Engineer: This site on a KTSC domain-containing protein from Bacteroidota combines a tyrosine-rich helix, a loop bearing acidic side chains and several strands. How does one antibody Fv satisfy aromatic rings, charges and backbone groups at once?

The target is: MQRIPLSSSRLASAGYDPATKTMEVEMHEGVIQYFDVPEEEFRKFLNAPSQGKHFYYYIEHNYECRKLEMA

The starting Fv is: VH: QVQLVESGPALVKPTQTLTLTCSFSGFSLDNVLILLSWIRQPPGKALEWLALINYNDRKLYSSSLKTRLTISKDTSKSQVVLTMTNMDPVDTATYYCARLTLDEEHMVGKTDLWGRGTLVTVSS VL: QPVLTQPPSASGTPGQRVTISCSGSSSNIGFTSVSWYQQVPGTAPKLLIYGNNLRASGVPDRFSGSKSATSASLAISGLQSEDEADYYCAASDLSTSPQLVFGGGTKLTVL

Backbone model:
Amino acid sequence: MQRIPLSSSRLASAGYDPATKTMEVEMHEGVIQYFDVPEEEFRKFLNAPSQGKHFYYYIEHNYECRKLEMA
Amino acid sequence: QVQLVESGPALVKPTQTLTLTCSFSGFSLDNVLILLSWIRQPPGKALEWLALINYNDRKLYSSSLKTRLTISKDTSKSQVVLTMTNMDPVDTATYYCARLTLDEEHMVGKTDLWGRGTLVTVSS
Amino acid sequence: QPVLTQPPSASGTPGQRVTISCSGSSSNIGFTSVSWYQQVPGTAPKLLIYGNNLRASGVPDRFSGSKSATSASLAISGLQSEDEADYYCAASDLSTSPQLVFGGGTKLTVL
């Protein structure tokens, strides 16, 4: 999944796959996939005044997710 | 005043369905920073998380109990409801309603408000 | 079995410093933040520490938390008789789906 760099201190990058409705977020500690994320939610996140605050308020605690094992 | 009150106590028979209501006051569940959860504790044992619901009706469940649990809310009544099917004596526990608050200063969640708990006994 | 491992008991005398450990994994403590709860028998749990090391409102500064790698520690300095309680660590586990997981609890006795 292609990810876009972010200006957030917590979030290095994020990406979205509309076919699987999966959002992917890169953090210092690793990468998390969030499932069943509406494409509209991802667009709101990208366009938010603070992507880090949007993630914290609307995404981080609100969707099924898992941490990816990184090589 | 800010509080959570669980319904009950309850006595149920094996295989019956448990329904618990958490009545809350002093805050709104329409607030993006507030989530409500259910946590139980069998007598003399550890705490066990059951379910969580947010302002936008998003729900998370304990993976081991997911097929038996339903959480819902009624914002007009300031209530959150937990339903647990096929009760068994091992489900005997104190059930707590708890509030998860998303702290804006530190950007980290905290479970900062607990109900008194309600005893649910499952016996034949 | 609890996902997070705590010693089943701990003890100290008044004025002593006591620590309670909490051992987890890279999918919980190693990735997410740790919380600590105090539970006096017969009462609901009370939040002591969240975000690894932040004290909840009204919690004395003699309670402190820390985290290193996949382990966390609660320290209680200046031990008092009122600190006799059960203590639980907790963290989110993200290995398969988000799960709030707790330690098995530590019974602290003040001698």

Analyst: Its heavy chain (HC) covers the helix and loop, while its light chain (LC) lies mainly against the strands. Numbering is sequential along each chain. Every structure and binding effect here is computed, not measured.

Engineer: What does HC Val32→Ile do in CDR-H1?

Analyst: It is predicted to strengthen binding and is carried forward. Both residues rest against target Tyr57 and Tyr58, so the extra carbon may fill that space better. Elsewhere, HC Arg58 moves its hydrogen bond from target Tyr63 to the Asn62 backbone, and some packing on target Glu64 is lost.

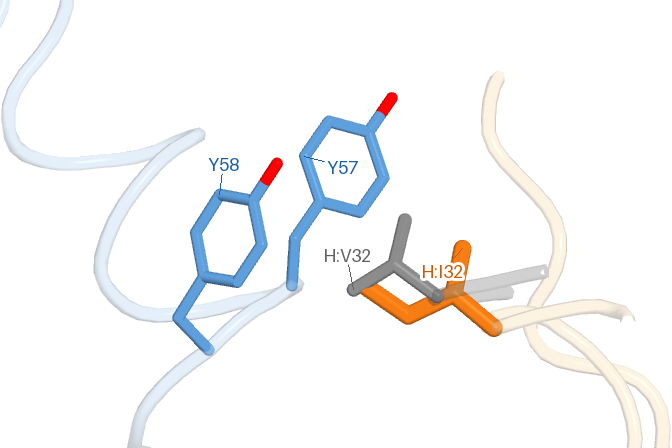
HC Val32→Ile beside target Tyr57 and Tyr58, with the old side chain gray, the new one orange and target residues blue. These views use one predicted model apiece and draw its polar contacts as dashes; the text goes by what most predictions agree on, which may be fewer bonds.

Engineer: And HC Asp103→Phe, in CDR-H3?

Analyst: Predicted affinity is far lower than for the running best. The aspartate's backbone hydrogen-bonds to target Tyr56, but phenylalanine yields no reliable placement, so the cause is uncertain.

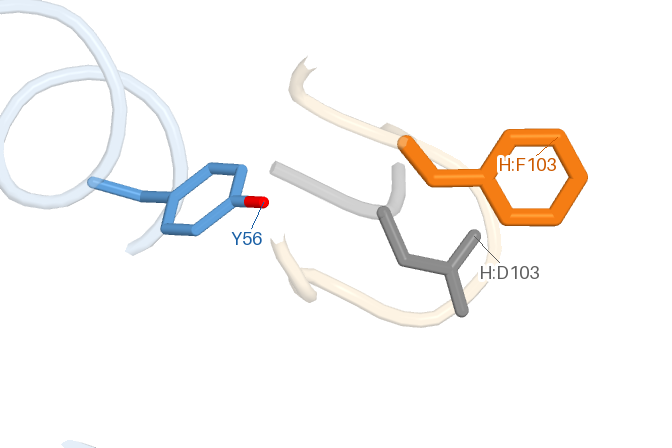
HC Asp103→Phe with target Tyr56.

Engineer: How does HC Met107→Leu fare in the same loop?

Analyst: It comes out behind in the prediction. Methionine lies against target Lys53 and Tyr56, whereas the shorter, branched leucine touches only Tyr56 here. That lost contact may account for the drop.

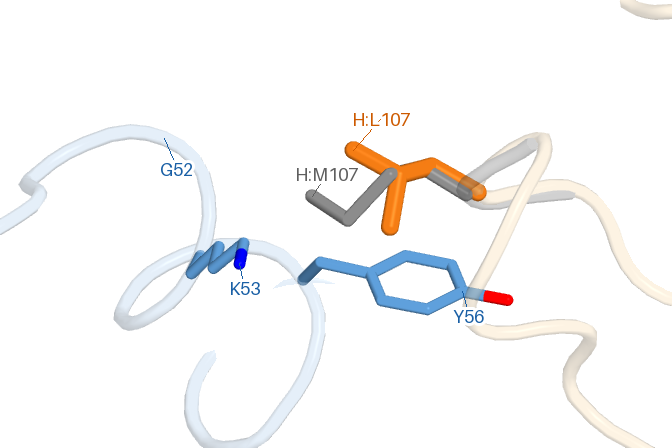
HC Met107→Leu near target Gly52, Lys53 and Tyr56.

Engineer: What about HC Glu104→Asn?

Analyst: This candidate is predicted to bind much worse. Both residues hydrogen-bond to target Tyr57 and sit against it, so the contacts don't explain the loss. Glutamate's charge or length may matter, since a carboxylate accepts hydrogen bonds more strongly than an amide.

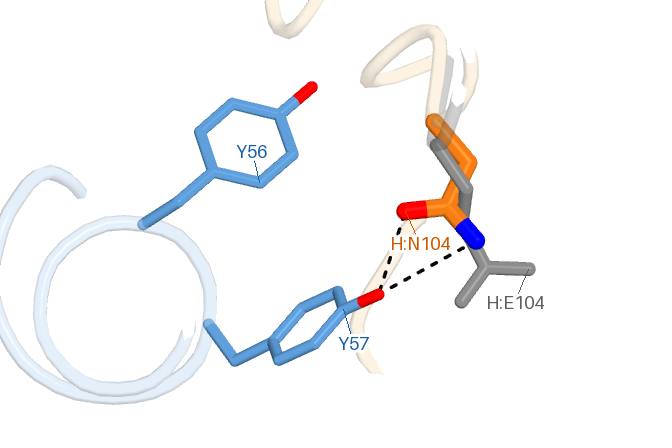
HC Glu104→Asn near target Tyr56 and Tyr57.

Engineer: What happens with LC Gln99→Arg, in CDR-L3?

Analyst: The predicted effect is positive, making this the running best. Neither residue touches the target consistently. However, HC Leu60 gains packing on target Tyr63 and Glu64, and framework HC Lys66 forms a salt bridge with that glutamate. The benefit may be indirect, or reflect added positive charge facing an acidic loop.

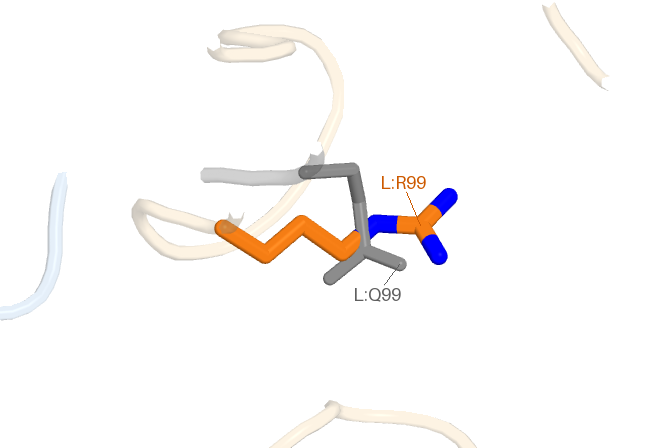
LC Gln99→Arg, with no target residue close enough to be drawn.

Engineer: With that arginine in place, what does HC Met107→Leu do?

Analyst: Predicted affinity is essentially unchanged, and methionine stays. This time leucine reaches both target Lys53 and Tyr56, although HC Glu104 loses its hydrogen bond to target Tyr57. Together, the two leucine candidates suggest that covering Lys53 matters more than which side chain does it.

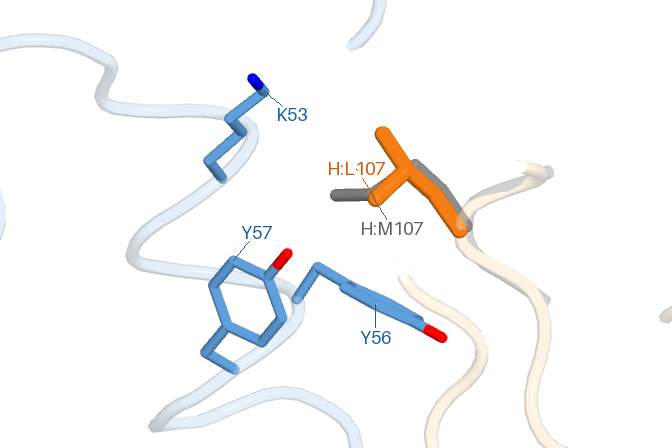
HC Met107→Leu near target Lys53, Tyr56 and Tyr57.

Engineer: How about HC Asn54→Lys, in CDR-H2?

Analyst: It is predicted to weaken binding. Asparagine hydrogen-bonds to target Asn62, while lysine merely leans on it. A short amide, able to both donate and accept, probably suits this partner better than a long cation.

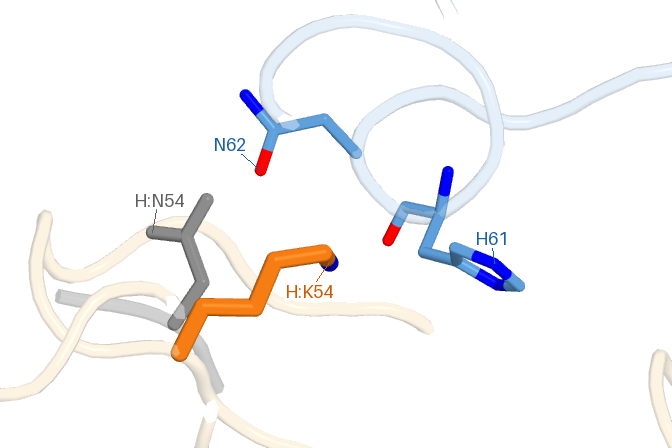
HC Asn54→Lys beside target His61 and Asn62.

Engineer: Suppose LC Leu94→Met and LC Ser97→Ala come together in CDR-L3?

Analyst: The pair is predicted to bind worse. Methionine keeps leucine's backbone-to-backbone hydrogen bond with target Lys67 and its contact with Ile32, but trades packing on Lys67 for Cys65. Serine rests on target Glu64, whereas alanine only grazes Cys65. Either edit could be responsible.

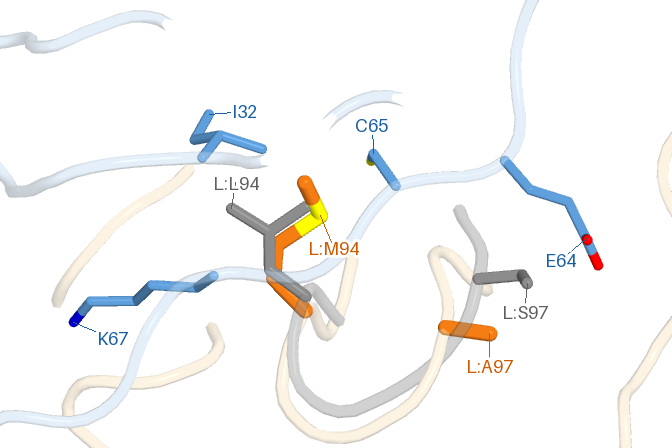
LC Leu94→Met and LC Ser97→Ala near target Ile32, Glu64, Cys65 and Lys67.

Engineer: What does the charge reversal HC Arg58→Asp do in CDR-H2?

Analyst: Predicted affinity is lower. Arginine hydrogen-bonds to the backbone of target Asn62 and lies along Asn62 and Tyr63, while aspartate scarcely reaches Asn62. It is probably too short, and its charge may be unwelcome near target Asp36. LC Arg99 gains a bond to the target's Tyr63 backbone, apparently without compensating.

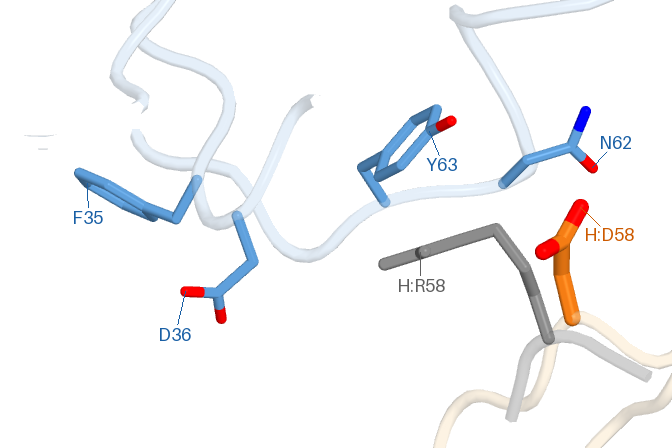
HC Arg58→Asp near target Phe35, Asp36, Asn62 and Tyr63.

Engineer: And LC Phe31→Trp in CDR-L1, together with LC Pro98→Leu in CDR-L3?

Analyst: They come out ahead in the prediction, and both are carried forward. Tryptophan keeps phenylalanine's contacts with target Glu29, Gly30, Ile32 and Lys67, exchanging Met27 for Val31. Leucine gives up proline's packing on target Tyr63, Glu64 and Cys65.

Elsewhere, HC Asn54 settles against target Asn62, HC Met107 reaches target Tyr57, and HC Arg58 bonds to the target's Asp36 backbone, while LC Ser26 loses a backbone bond to target Lys67. The broader ring may cover the strands better, or removing proline may let the Fv resettle, but the two edits can't be separated.

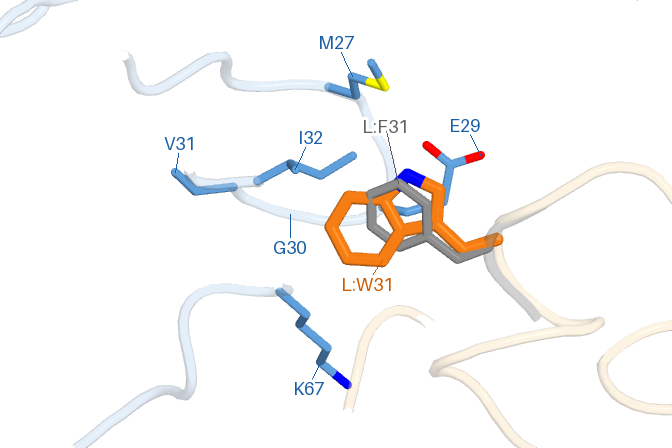
LC Phe31→Trp near target Met27, Glu29, Gly30, Val31, Ile32 and Lys67.

Engineer: What comes of HC Asp103→Glu?

Analyst: The predicted effect is about neutral, so aspartate remains. The hydrogen bond to target Tyr56 persists, as it comes from the binder's backbone and needn't depend on side-chain length.

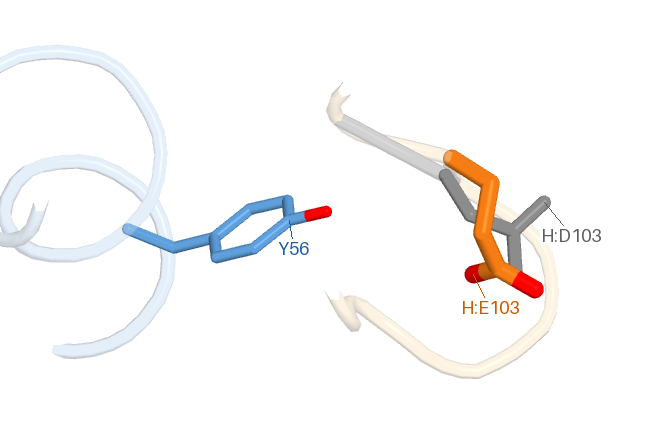
HC Asp103→Glu with target Tyr56.

Engineer: How does HC Asp103→Ile fare alongside LC Leu94→Arg?

Analyst: The combination is predicted to weaken binding sharply. Both positions keep their backbone bonds, but arginine shifts its packing from target Lys67 to Cys65. HC Arg58 loses target Asp36 and HC Met107 loses target Tyr57, while LC Ser26 and LC Arg99 gain bonds to target Lys67 and His61, respectively. Repulsion between the new arginine and Lys67 is plausible, as is isoleucine straining CDR-H3, and neither is isolated.

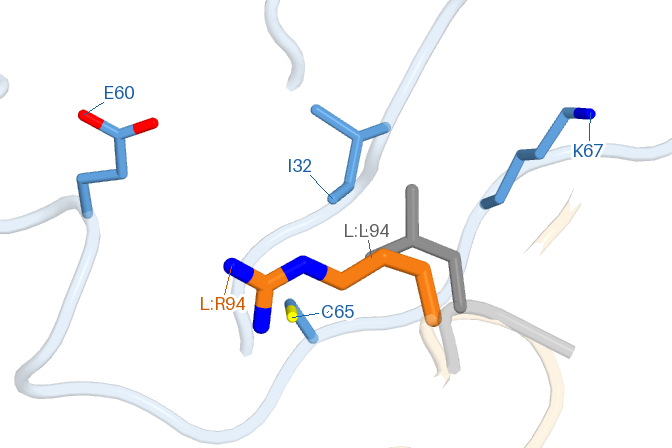
LC Leu94→Arg near target Ile32, Glu60, Cys65 and Lys67.

Engineer: What if the side chain goes altogether, with HC Asp103→Gly?

Analyst: It comes out roughly level in the prediction and isn't adopted. Glycine makes the same backbone bond to target Tyr56, so the acid seems dispensable. Given the phenylalanine and isoleucine candidates, this position may simply disfavor hydrophobic bulk.

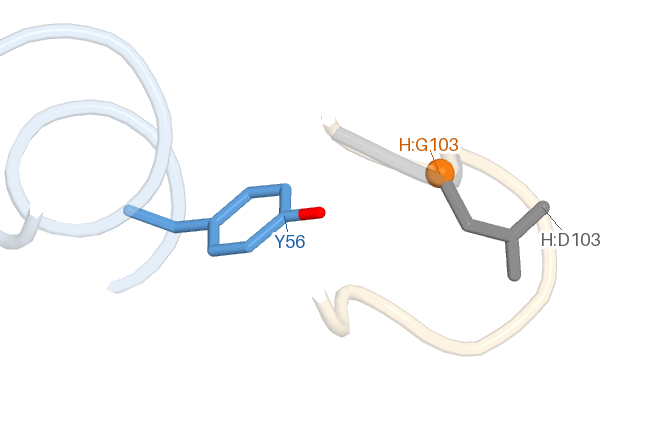
HC Asp103→Gly with target Tyr56.

Engineer: What about HC Leu60→Phe, in CDR-H2?

Analyst: It falls far behind in the prediction. Both residues touch target Asn62, Tyr63 and Glu64, but the neighbors rearrange. HC Tyr55 leaves target Tyr58, HC Asn54 stops packing on target Asn62, and HC Arg58 moves from target Asp36 to Asn62. Despite new bonds to the target backbone at His61 and Tyr63, the rigid ring may wedge CDR-H2 out of position.

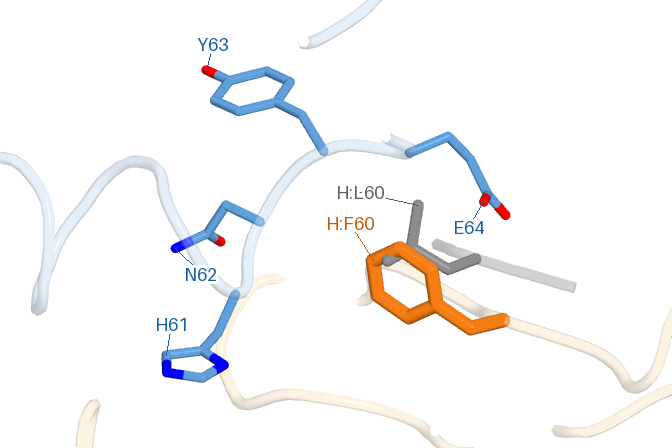
HC Leu60→Phe against target His61, Asn62, Tyr63 and Glu64.

Engineer: And LC Ser97→Phe, in CDR-L3?

Analyst: The predicted effect is negative. In the running best, serine hydrogen-bonds to the backbone of target Cys65. Phenylalanine replaces that bond with packing on target Phe35, Glu64, Cys65 and Arg66. Wider contact probably doesn't repay the loss of a polar partner for that backbone.

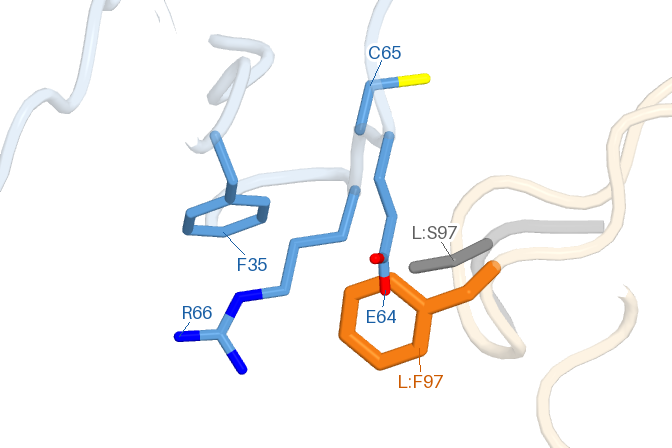
LC Ser97→Phe near target Phe35, Glu64, Cys65 and Arg66.

Engineer: Which design is best overall?

Analyst: The one carrying HC Val32→Ile, LC Gln99→Arg, LC Phe31→Trp and LC Pro98→Leu. It is predicted to bind far better than the start, with a confidently modelled interface in which LC Arg99 bonds to the target's Glu60 backbone.

Its sequence is: VH: QVQLVESGPALVKPTQTLTLTCSFSGFSLDNILILLSWIRQPPGKALEWLALINYNDRKLYSSSLKTRLTISKDTSKSQVVLTMTNMDPVDTATYYCARLTLDEEHMVGKTDLWGRGTLVTVSS VL: QPVLTQPPSASGTPGQRVTISCSGSSSNIGWTSVSWYQQVPGTAPKLLIYGNNLRASGVPDRFSGSKSATSASLAISGLQSEDEADYYCAASDLSTSLRLVFGGGTKLTVL

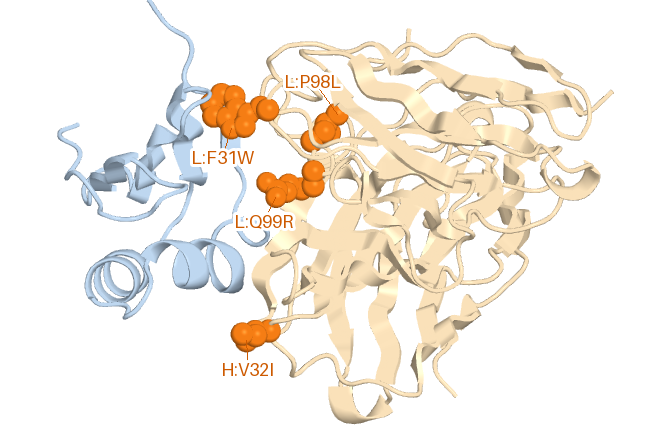
The whole final complex, target pale blue and binder pale orange, with side chains that differ from the start as orange spheres.

Engineer: So what does this target want from a binder?

Analyst: Against the helix tyrosines, the predictions favor aliphatic packing from HC Ile32 and HC Met107, with the latter also covering target Lys53. They favor glutamate at HC 104 for target Tyr57, while HC 103 appears to serve through its backbone.

Along the target's loop, they favor a short amide at HC 54, a long cation at HC 58, leucine at HC 60 and arginine at LC 99. On the strands, they favor a broad aromatic at LC 31, with tryptophan tested only alongside LC Leu98, plus leucine at LC 94 and a small hydroxyl at LC 97.

They argue against phenylalanine at HC 60, HC 103 or LC 97, an acid at HC 58, shortening HC Glu104 to an amide, and trading the hydrogen bonds of HC Asn54 or LC Ser97 for packing alone.